# Editing a minibinder against a DUF1805 domain-containing protein

The target was a DUF1805 domain-containing protein from Planctomycetota.

Target sequence: MSLTKLGYSHRILETPYGPVLGCSYRWPTGQYCAIHTDQGILGCGLYDCEVATKFSMPVAIARGTPDKPLREPEDLLEAKVAEVSEAAMQAGVVPGMTGLEAIAKLLRFS

Starting binder: SSSSAERFLAFAQALMAFRDELMEEIEAAVERAAAEAAASGSSESSEEEVLELIGQKMLELIQKNLEFMKSFRERMKRESQ

Predicted complex (target, then binder):
Amino acid sequence: MSLTKLGYSHRILETPYGPVLGCSYRWPTGQYCAIHTDQGILGCGLYDCEVATKFSMPVAIARGTPDKPLREPEDLLEAKVAEVSEAAMQAGVVPGMTGLEAIAKLLRFS
Amino acid sequence: SSSSAERFLAFAQALMAFRDELMEEIEAAVERAAAEAAASGSSESSEEEVLELIGQKMLELIQKNLEFMKSFRERMKRESQ
Repeated sequence: MSLTKLGYSHRILETPYGPVLGCSYRWPTGQYCAIHTDQGILGCGLYDCEVATKFSMPVAIARGTPDKPLREPEDLLEAKVAEVSEAAMQAGVVPGMTGLEAIAKLLRFS
Repeated sequence: SSSSAERFLAFAQALMAFRDELMEEIEAAVERAAAEAAASGSSESSEEEVLELIGQKMLELIQKNLEFMKSFRERMKRESQ
């Protein structure tokens, strides 16, 4: 039955700046993907930067385009950051950088 | 650097285990709701209710991931003092 079809995966991604944890989830009415580091998160638009700011959590939200939707965590690395929480800003993440550049900032932030 | 890699691996394993458990709970809840809908014989409104339940559970998963990350970061700060 398609109503109970849920998909998810986790995998370790190697980057020039170190390893990170990629994930993706799919369900009948939606999907999201994210990359987690132990310092913070690079995710798609289901994350809420105002909630992340309240938690003092570095979160950067990347946006896809119709031609390049964000379905897998690897897609986030090439996408552009659109929103950041206050803690992500403190780590040096700004809108307009690539997801890979954001990961570099997050992995150096201690 | 090997110490940093070991910490990342421990973090990743803990987060993956946490999410695997949440996904098992979500899948079980969804299967139960779908079975109840089929047993009742109502198809259109029951289907929408199952879809809404799935969406709610996935949003709850996202919130629980943030809570996990917050707890993890708080432990890291204490250990660095």

All structures and binding effects here were predicted by computation, not measured in experiments.

## Round 1: F8M, E47L, R73E

In the binder's first helix, Phe8 lay against target Ile12, Pro19, Val20 and Leu21. In the second, Glu47 touched target Leu3, and Arg73 rested on target Met57 and Pro58. Predicted affinity decreased. Met8 traded Ile12 for Thr37, Leu47 kept Leu3, and Glu73 had no lasting contact. Either the missing ring or the reversed charge could have contributed.

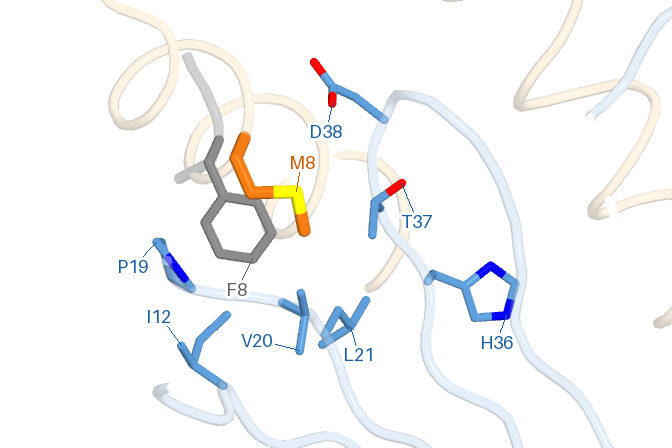
F8M near target Ile12, Pro19, Val20 and Leu21, with the old side chain gray, the new one orange and target residues blue. These views use one predicted model apiece and draw its polar contacts as dashes; the description keeps to bonds found in a majority of the models.

## Round 2: M23R, L61Y

Binder Met23 covered target Leu6, Tyr8 and Tyr25, and binder Leu61 also met Tyr25. The variant was a poorer predicted binder. Arg23 lost Leu6, Tyr61 shifted to target Tyr32, and binder Arg19 let go of Tyr25. Thinner packing around Tyr25 was a plausible cause.

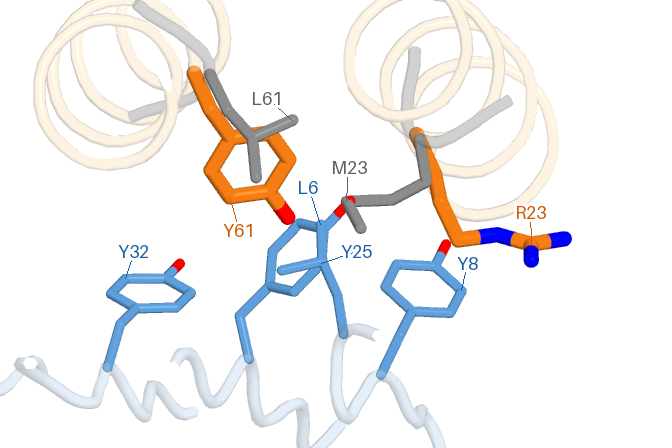
M23R and L61Y with target Leu6, Tyr8, Tyr25 and Tyr32.

## Round 3: E67Q, R73K

Binder Glu67 leaned on target Phe55, and Arg73 on target Met57 and Pro58. Predicted affinity held level, and the incumbent stayed. Gln67 kept Phe55, while Lys73 instead hydrogen-bonded to the backbone of target Gln39. Both edits preserved a long polar side chain, which may explain the tolerance.

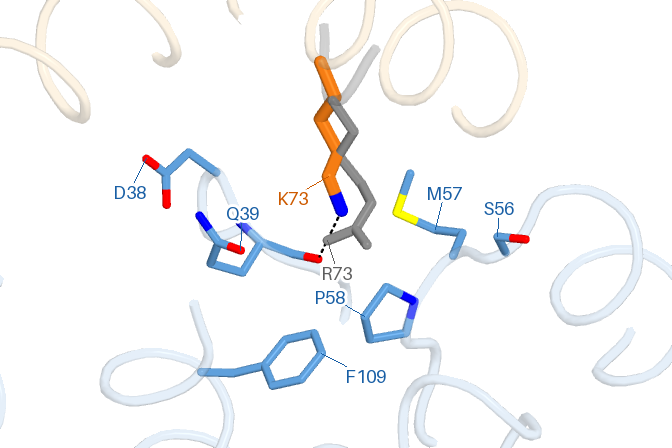
R73K near target Gln39, Met57 and Pro58.

## Round 4: F11H, R19Y

Binder Phe11 sat against target His36, Thr37 and Asp38. Binder Arg19 ran along target His10, Cys23 and Tyr25, hydrogen-bonding to the last. The result was a predicted loss. His11 made no persistent contact, and Tyr19 retained only His10. The smaller, more polar histidine may have been unable to fill the phenylalanine's place.

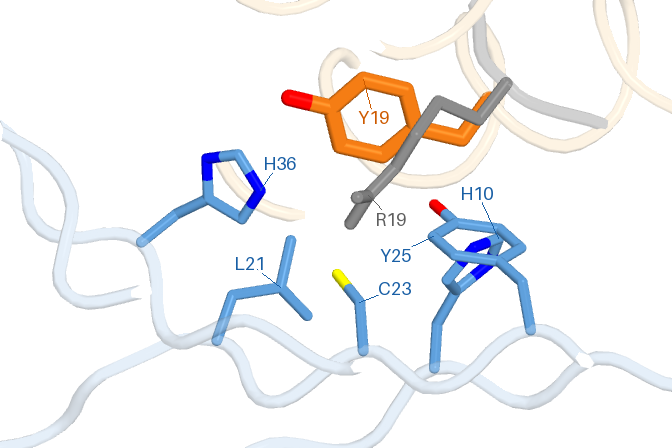
R19Y near target His10, Cys23 and Tyr25.

## Round 5: F8I, A34Y, F72I

Binder Phe8 spanned the target's strand residues Ile12 and Pro19 to Leu21, whereas Ala34 only grazed target Thr4 and Phe72 target Asp38. The variant was inferior by the score. Ile8 reached only Pro19, and neither Tyr34 nor Ile72 settled on the target. The short, branched isoleucine probably covered the hydrophobic patch poorly.

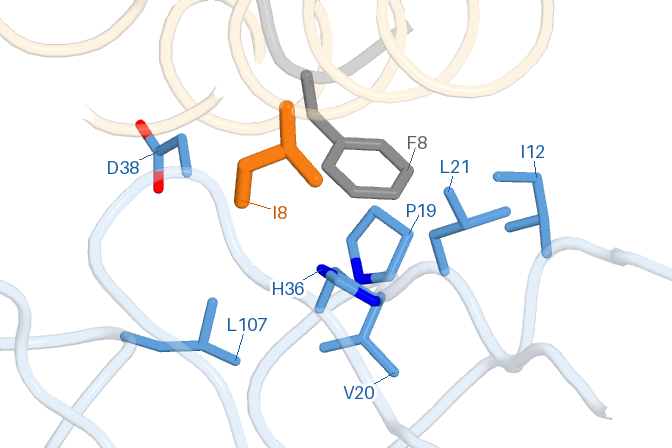
F8I near target Ile12, Pro19, Val20 and Leu21.

## Round 6: Q63P, N65T

In the second helix, binder Gln63 brushed target Val51 and Phe55, and Asn65 hydrogen-bonded to target Tyr32. Predicted affinity increased, and both edits entered the incumbent. Pro63 only skimmed Phe55, and Thr65 target His36, so their own contacts did not explain the gain. Elsewhere, binder Glu31, Leu59 and Leu66 picked up target Thr4, Trp27 and Met57, respectively. Proline can bend a helix and may have reseated this one.

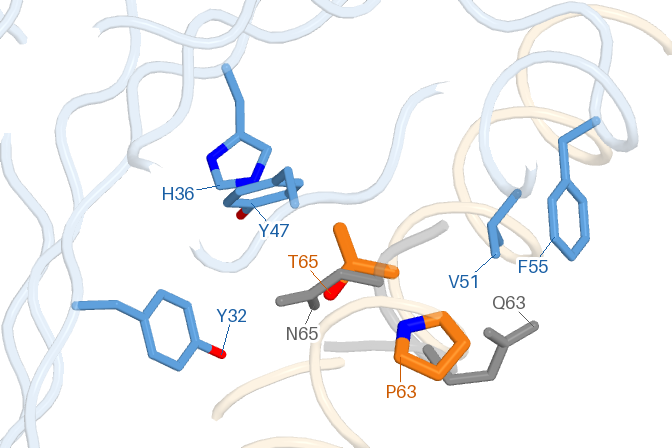
Q63P and N65T with target Tyr32, His36, Val51 and Phe55.

## Round 7: M23K, G55T

Binder Met23 now touched target Leu6 and Tyr8, while Gly55 scarcely reached target Trp27. The variant tied with the incumbent by the score and was dropped. Lys23 kept only Tyr8. Thr55 rested on Trp27 and hydrogen-bonded to it and to target Thr29. The new bonds may have offset the lost packing, or neither mattered much.

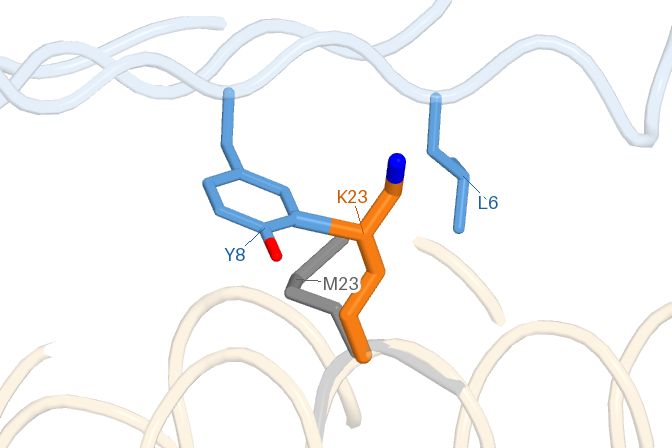
M23K beside target Leu6 and Tyr8.

## Round 8: L51W, L61E

Binder Leu51 nestled among target Leu3, Pro28 and Thr29, and Leu61 lay on target Tyr25. Predicted affinity decreased. Trp51 kept the same partners, but Glu61 disengaged, and binder Leu59 lost target Trp27. A carboxylate was probably a poor substitute for leucine against the aromatic ring, though the bulkier tryptophan could also have interfered.

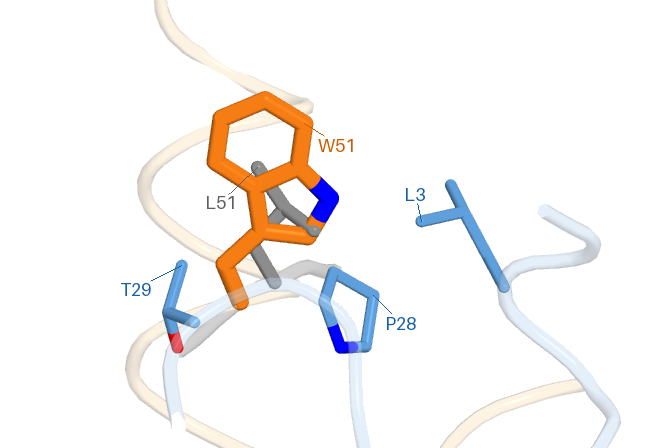
L51W among target Leu3, Pro28 and Thr29.

## Round 9: D20Y, R73Q

Binder Asp20 hydrogen-bonded to target Tyr8. Arg73 touched target Met57 and bonded to the backbone of target Ser56. With no clear predicted gain or loss, the incumbent remained. Tyr20 lay against Tyr8 and target His10, while Gln73 kept Met57 and bonded to the backbone of target Asp38. Each apparently swapped one interaction for another of similar worth.

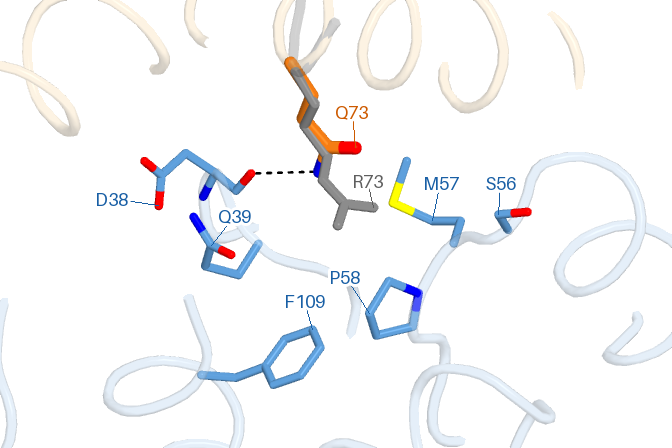
R73Q near target Asp38, Ser56 and Met57.

## Round 10: G55D, R73K

Binder Gly55 hardly touched target Trp27, and Arg73 engaged target Ser56 and Met57. Predicted affinity was essentially unchanged, so neither edit was kept. Asp55 hydrogen-bonded to Trp27 and target Thr29, and Lys73 to the backbone of target Gln39. The bonds at position 55 may only have repaid the cost of stripping water from polar groups.

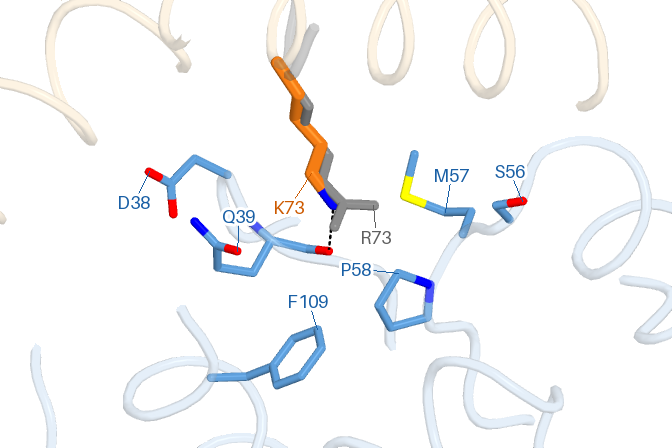
R73K near target Gln39, Ser56 and Met57.

## Round 11: L15I, R73E

Binder Leu15 bridged target Leu21 and His36, while Arg73 met target Ser56 and Met57. This was a poorer predicted binder than the incumbent. Ile15 lost His36, and Glu73 only grazed Met57. Branching closer to the backbone may have denied isoleucine the leucine's reach, although the charge reversal could have shared the blame.

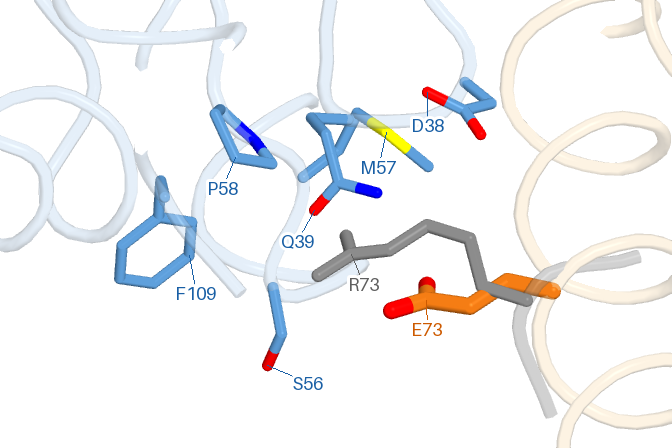
R73E near target Asp38, Ser56 and Met57.

## Round 12: E27W, E31T, A34Y

Late in the first helix, binder Glu27 touched target Leu6, Glu31 touched target Thr4, and Ala34 brushed that same threonine. The variant was level by the score and was set aside. Trp27 covered target Leu3 and Leu6, Thr31 skimmed Leu3, and Tyr34 reached target Met1, while binder Val30 and Glu47 lost their earlier partners. The target's N-terminal segment may have been flexible enough to rearrange without net benefit.

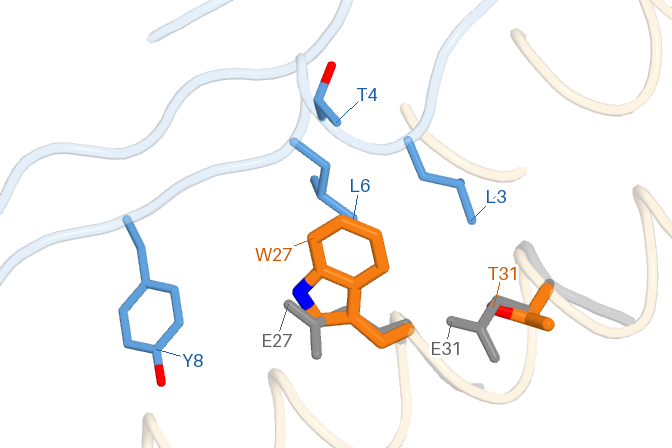
E27W and E31T with target Leu3, Thr4, Leu6 and Tyr8.

## Round 13: F8H, I62Y, R73E

Binder Phe8 covered target Ile12 and Pro19 to Leu21, Ile62 sat among target Tyr32, Leu46 and Tyr47, and Arg73 met target Ser56 and Met57. Predicted affinity stayed about the same, leaving the incumbent in place. His8 touched target Pro19 and Leu107, and Glu73 disengaged. Tyr62 lay along target Tyr47, Asp48 and Val51, bonding to the Asp48 backbone. Binder Leu9 and Ala12 took up contacts with target Pro19 to Leu21, so compensation may have masked individual losses.

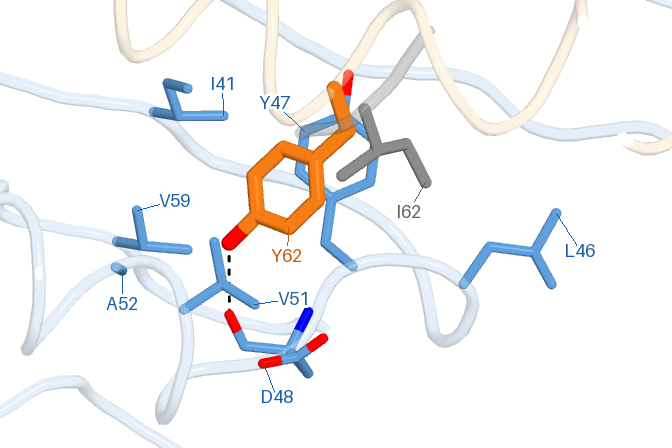
I62Y near target Leu46, Tyr47, Asp48 and Val51.

## Round 14: M58W, I62F, K70F

Binder Met58 touched target Leu6, Tyr25 and Trp27, and its backbone hydrogen-bonded to target Tyr32. Ile62 met target Tyr32, Leu46 and Tyr47, and Lys70 target Phe55. The three aromatic edits gave a predicted loss. Phe62 and Phe70 kept their partners, but Trp58 lost Leu6 and the hydrogen bond. Binder Leu59 and Leu61 also lost Trp27 and Tyr25, suggesting crowding in the middle of the interface.

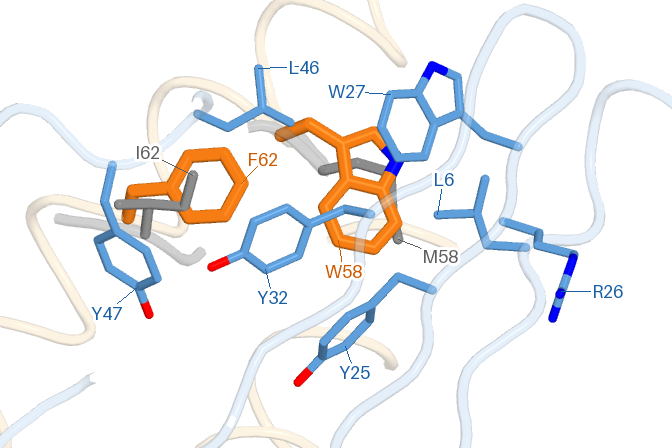
M58W and I62F with target Leu6, Tyr25, Trp27, Tyr32, Leu46 and Tyr47.

## Round 15: G55S, L66M

Binder Gly55 lay at the edge of target Trp27, and Leu66 touched target Phe55 and Met57. The variant was superior by the score and became the incumbent. Ser55 hydrogen-bonded to Trp27 and target Thr29. Met66 kept the leucine's partners and added target Ile41, Tyr47, Val51 and Ala52, its flexible chain apparently filling a hydrophobic pocket. Similar bonds at position 55 had brought no net gain in rounds 7 and 10, which hinted at methionine's importance, but neither edit was tested alone.

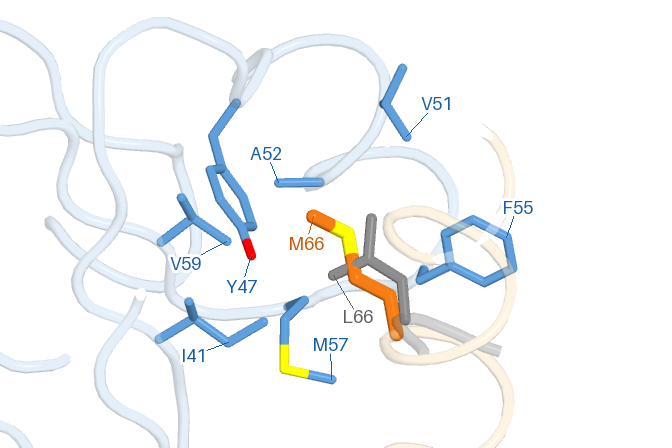
L66M among target Ile41, Tyr47, Val51, Ala52, Phe55 and Met57.

## Round 16: M23P, E27Y, L51N

Binder Met23 touched target Leu6 and Tyr8, Glu27 also touched Leu6, and Leu51 met target Leu3, Pro28 and Thr29. Predicted affinity decreased sharply. The complex could not be modelled reliably, so no new contacts could be assigned. Proline may have disrupted the first helix, while asparagine removed a hydrophobic side chain from the second.

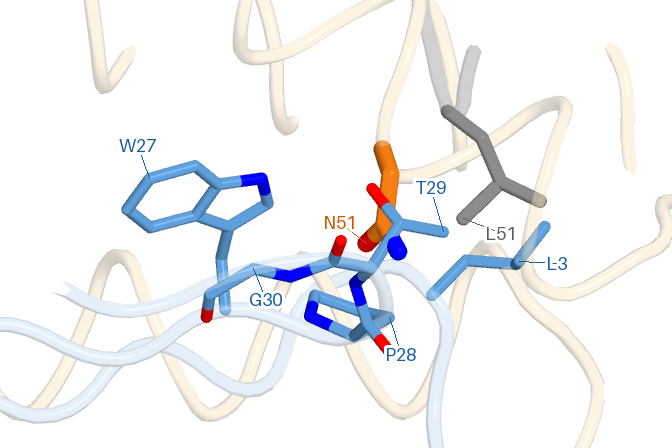
L51N near target Leu3, Pro28 and Thr29, with the variant superimposed on the earlier design's pose.

## Round 17: P63Y, E67V

Binder Pro63 and Glu67 both rested on target Phe55. The edited design was inferior by the score. Val67 kept that contact, but Tyr63 only brushed Phe55 and target Val51. Binder Met66 lost target Ile41, Val51 and Met57, so removing the proline may have altered the helix geometry that seated the methionine.

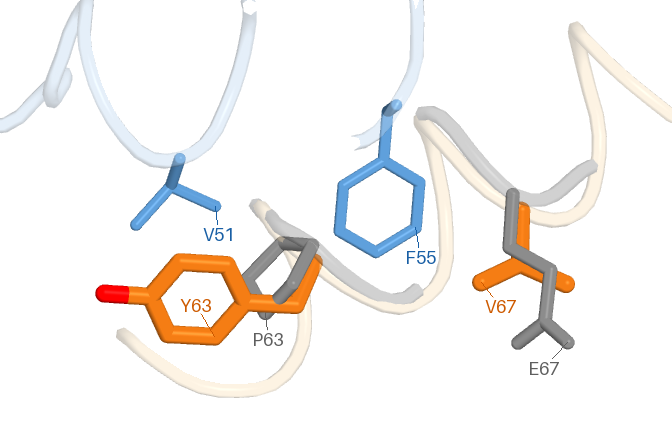
P63Y and E67V beside target Val51 and Phe55.

## Round 18: D20K, I62H

Binder Asp20 hydrogen-bonded to target Tyr8, and Ile62 filled the space by target Tyr32, Leu46 and Tyr47. A predicted loss followed. Lys20 hardly reached Tyr8, His62 lost Leu46, and the backbone of binder Met58 no longer bonded to Tyr32. Unlike the tyrosines tried at these positions, neither residue gained replacement contacts, which may explain the difference.

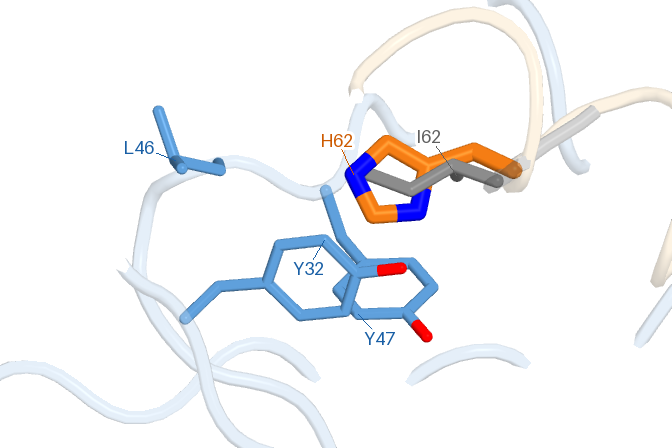
I62H among target Tyr32, Leu46 and Tyr47.

## Round 19: M16R, R19I, I54T

Binder Met16 lay on target His10 and Leu21. Arg19 touched His10 and target Tyr25, hydrogen-bonding to Tyr25 and target His36, and Ile54 met target Trp27 and Pro28. The variant was a better predicted binder, and all three edits were kept. Arg16 preserved the methionine's packing and added hydrogen bonds to the side chain and backbone of His10. Ile19 sat against target Tyr8 and His10, Thr54 retained only Trp27, and binder Asp20 gained a bond to His10. Fuller engagement of that histidine probably outweighed the lost contacts.

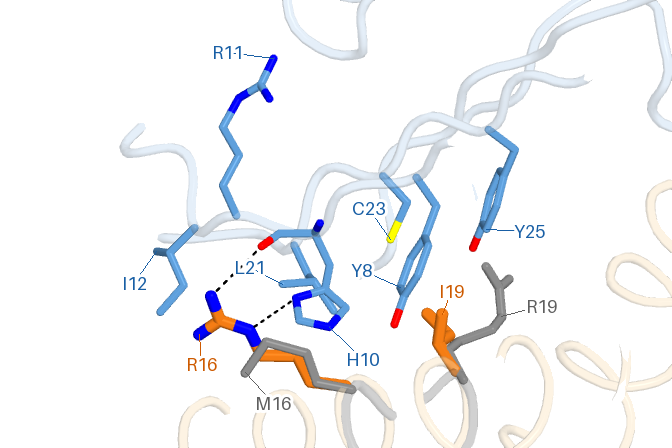
M16R and R19I with target Tyr8, His10, Leu21 and Tyr25.

## What the predictions favor

The best design came from round 19 and carried M16R, R19I, I54T, G55S, Q63P, N65T and L66M. It had a confidently modelled interface and was far superior to the start by the score.

Final binder: SSSSAERFLAFAQALRAFIDELMEEIEAAVERAAAEAAASGSSESSEEEVLELTSQKMLELIPKTMEFMKSFRERMKRESQ

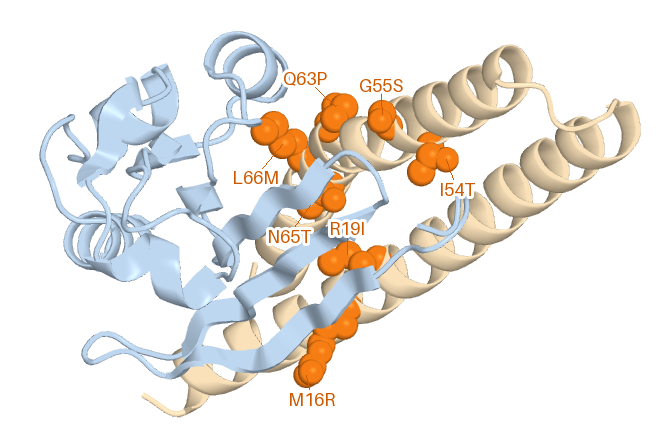
The final complex, with the target pale blue, the binder pale orange and side chains that differ from the start as orange spheres.

Because edits always came in groups, individual preferences remained inferences. On the binder's first helix, the predictions favored hydrophobic Phe8, Phe11 and Leu15 over the target surface around Pro19, Leu21 and His36. Target His10 was best served by hydrogen bonds from binder Arg16 and Asp20, with compact Ile19 alongside.

On the second helix, they favored nonpolar, nonaromatic Leu51, Met58, Leu61 and Ile62 against the target's Pro28, Tyr25, Trp27 and Tyr32 region. Small polar Ser55 suited target Trp27 and Thr29, and flexible Met66 suited the pocket by target Ile41, Tyr47 and Phe55, perhaps positioned by binder Pro63. Binder position 73 tolerated arginine, lysine or glutamine.

The predictions argued against proline at binder position 23 combined with E27Y and L51N, against glutamate or tyrosine at 61, and against crowding the center with several aromatic rings. Above all, they disfavored giving up hydrophobic packing without a replacement contact.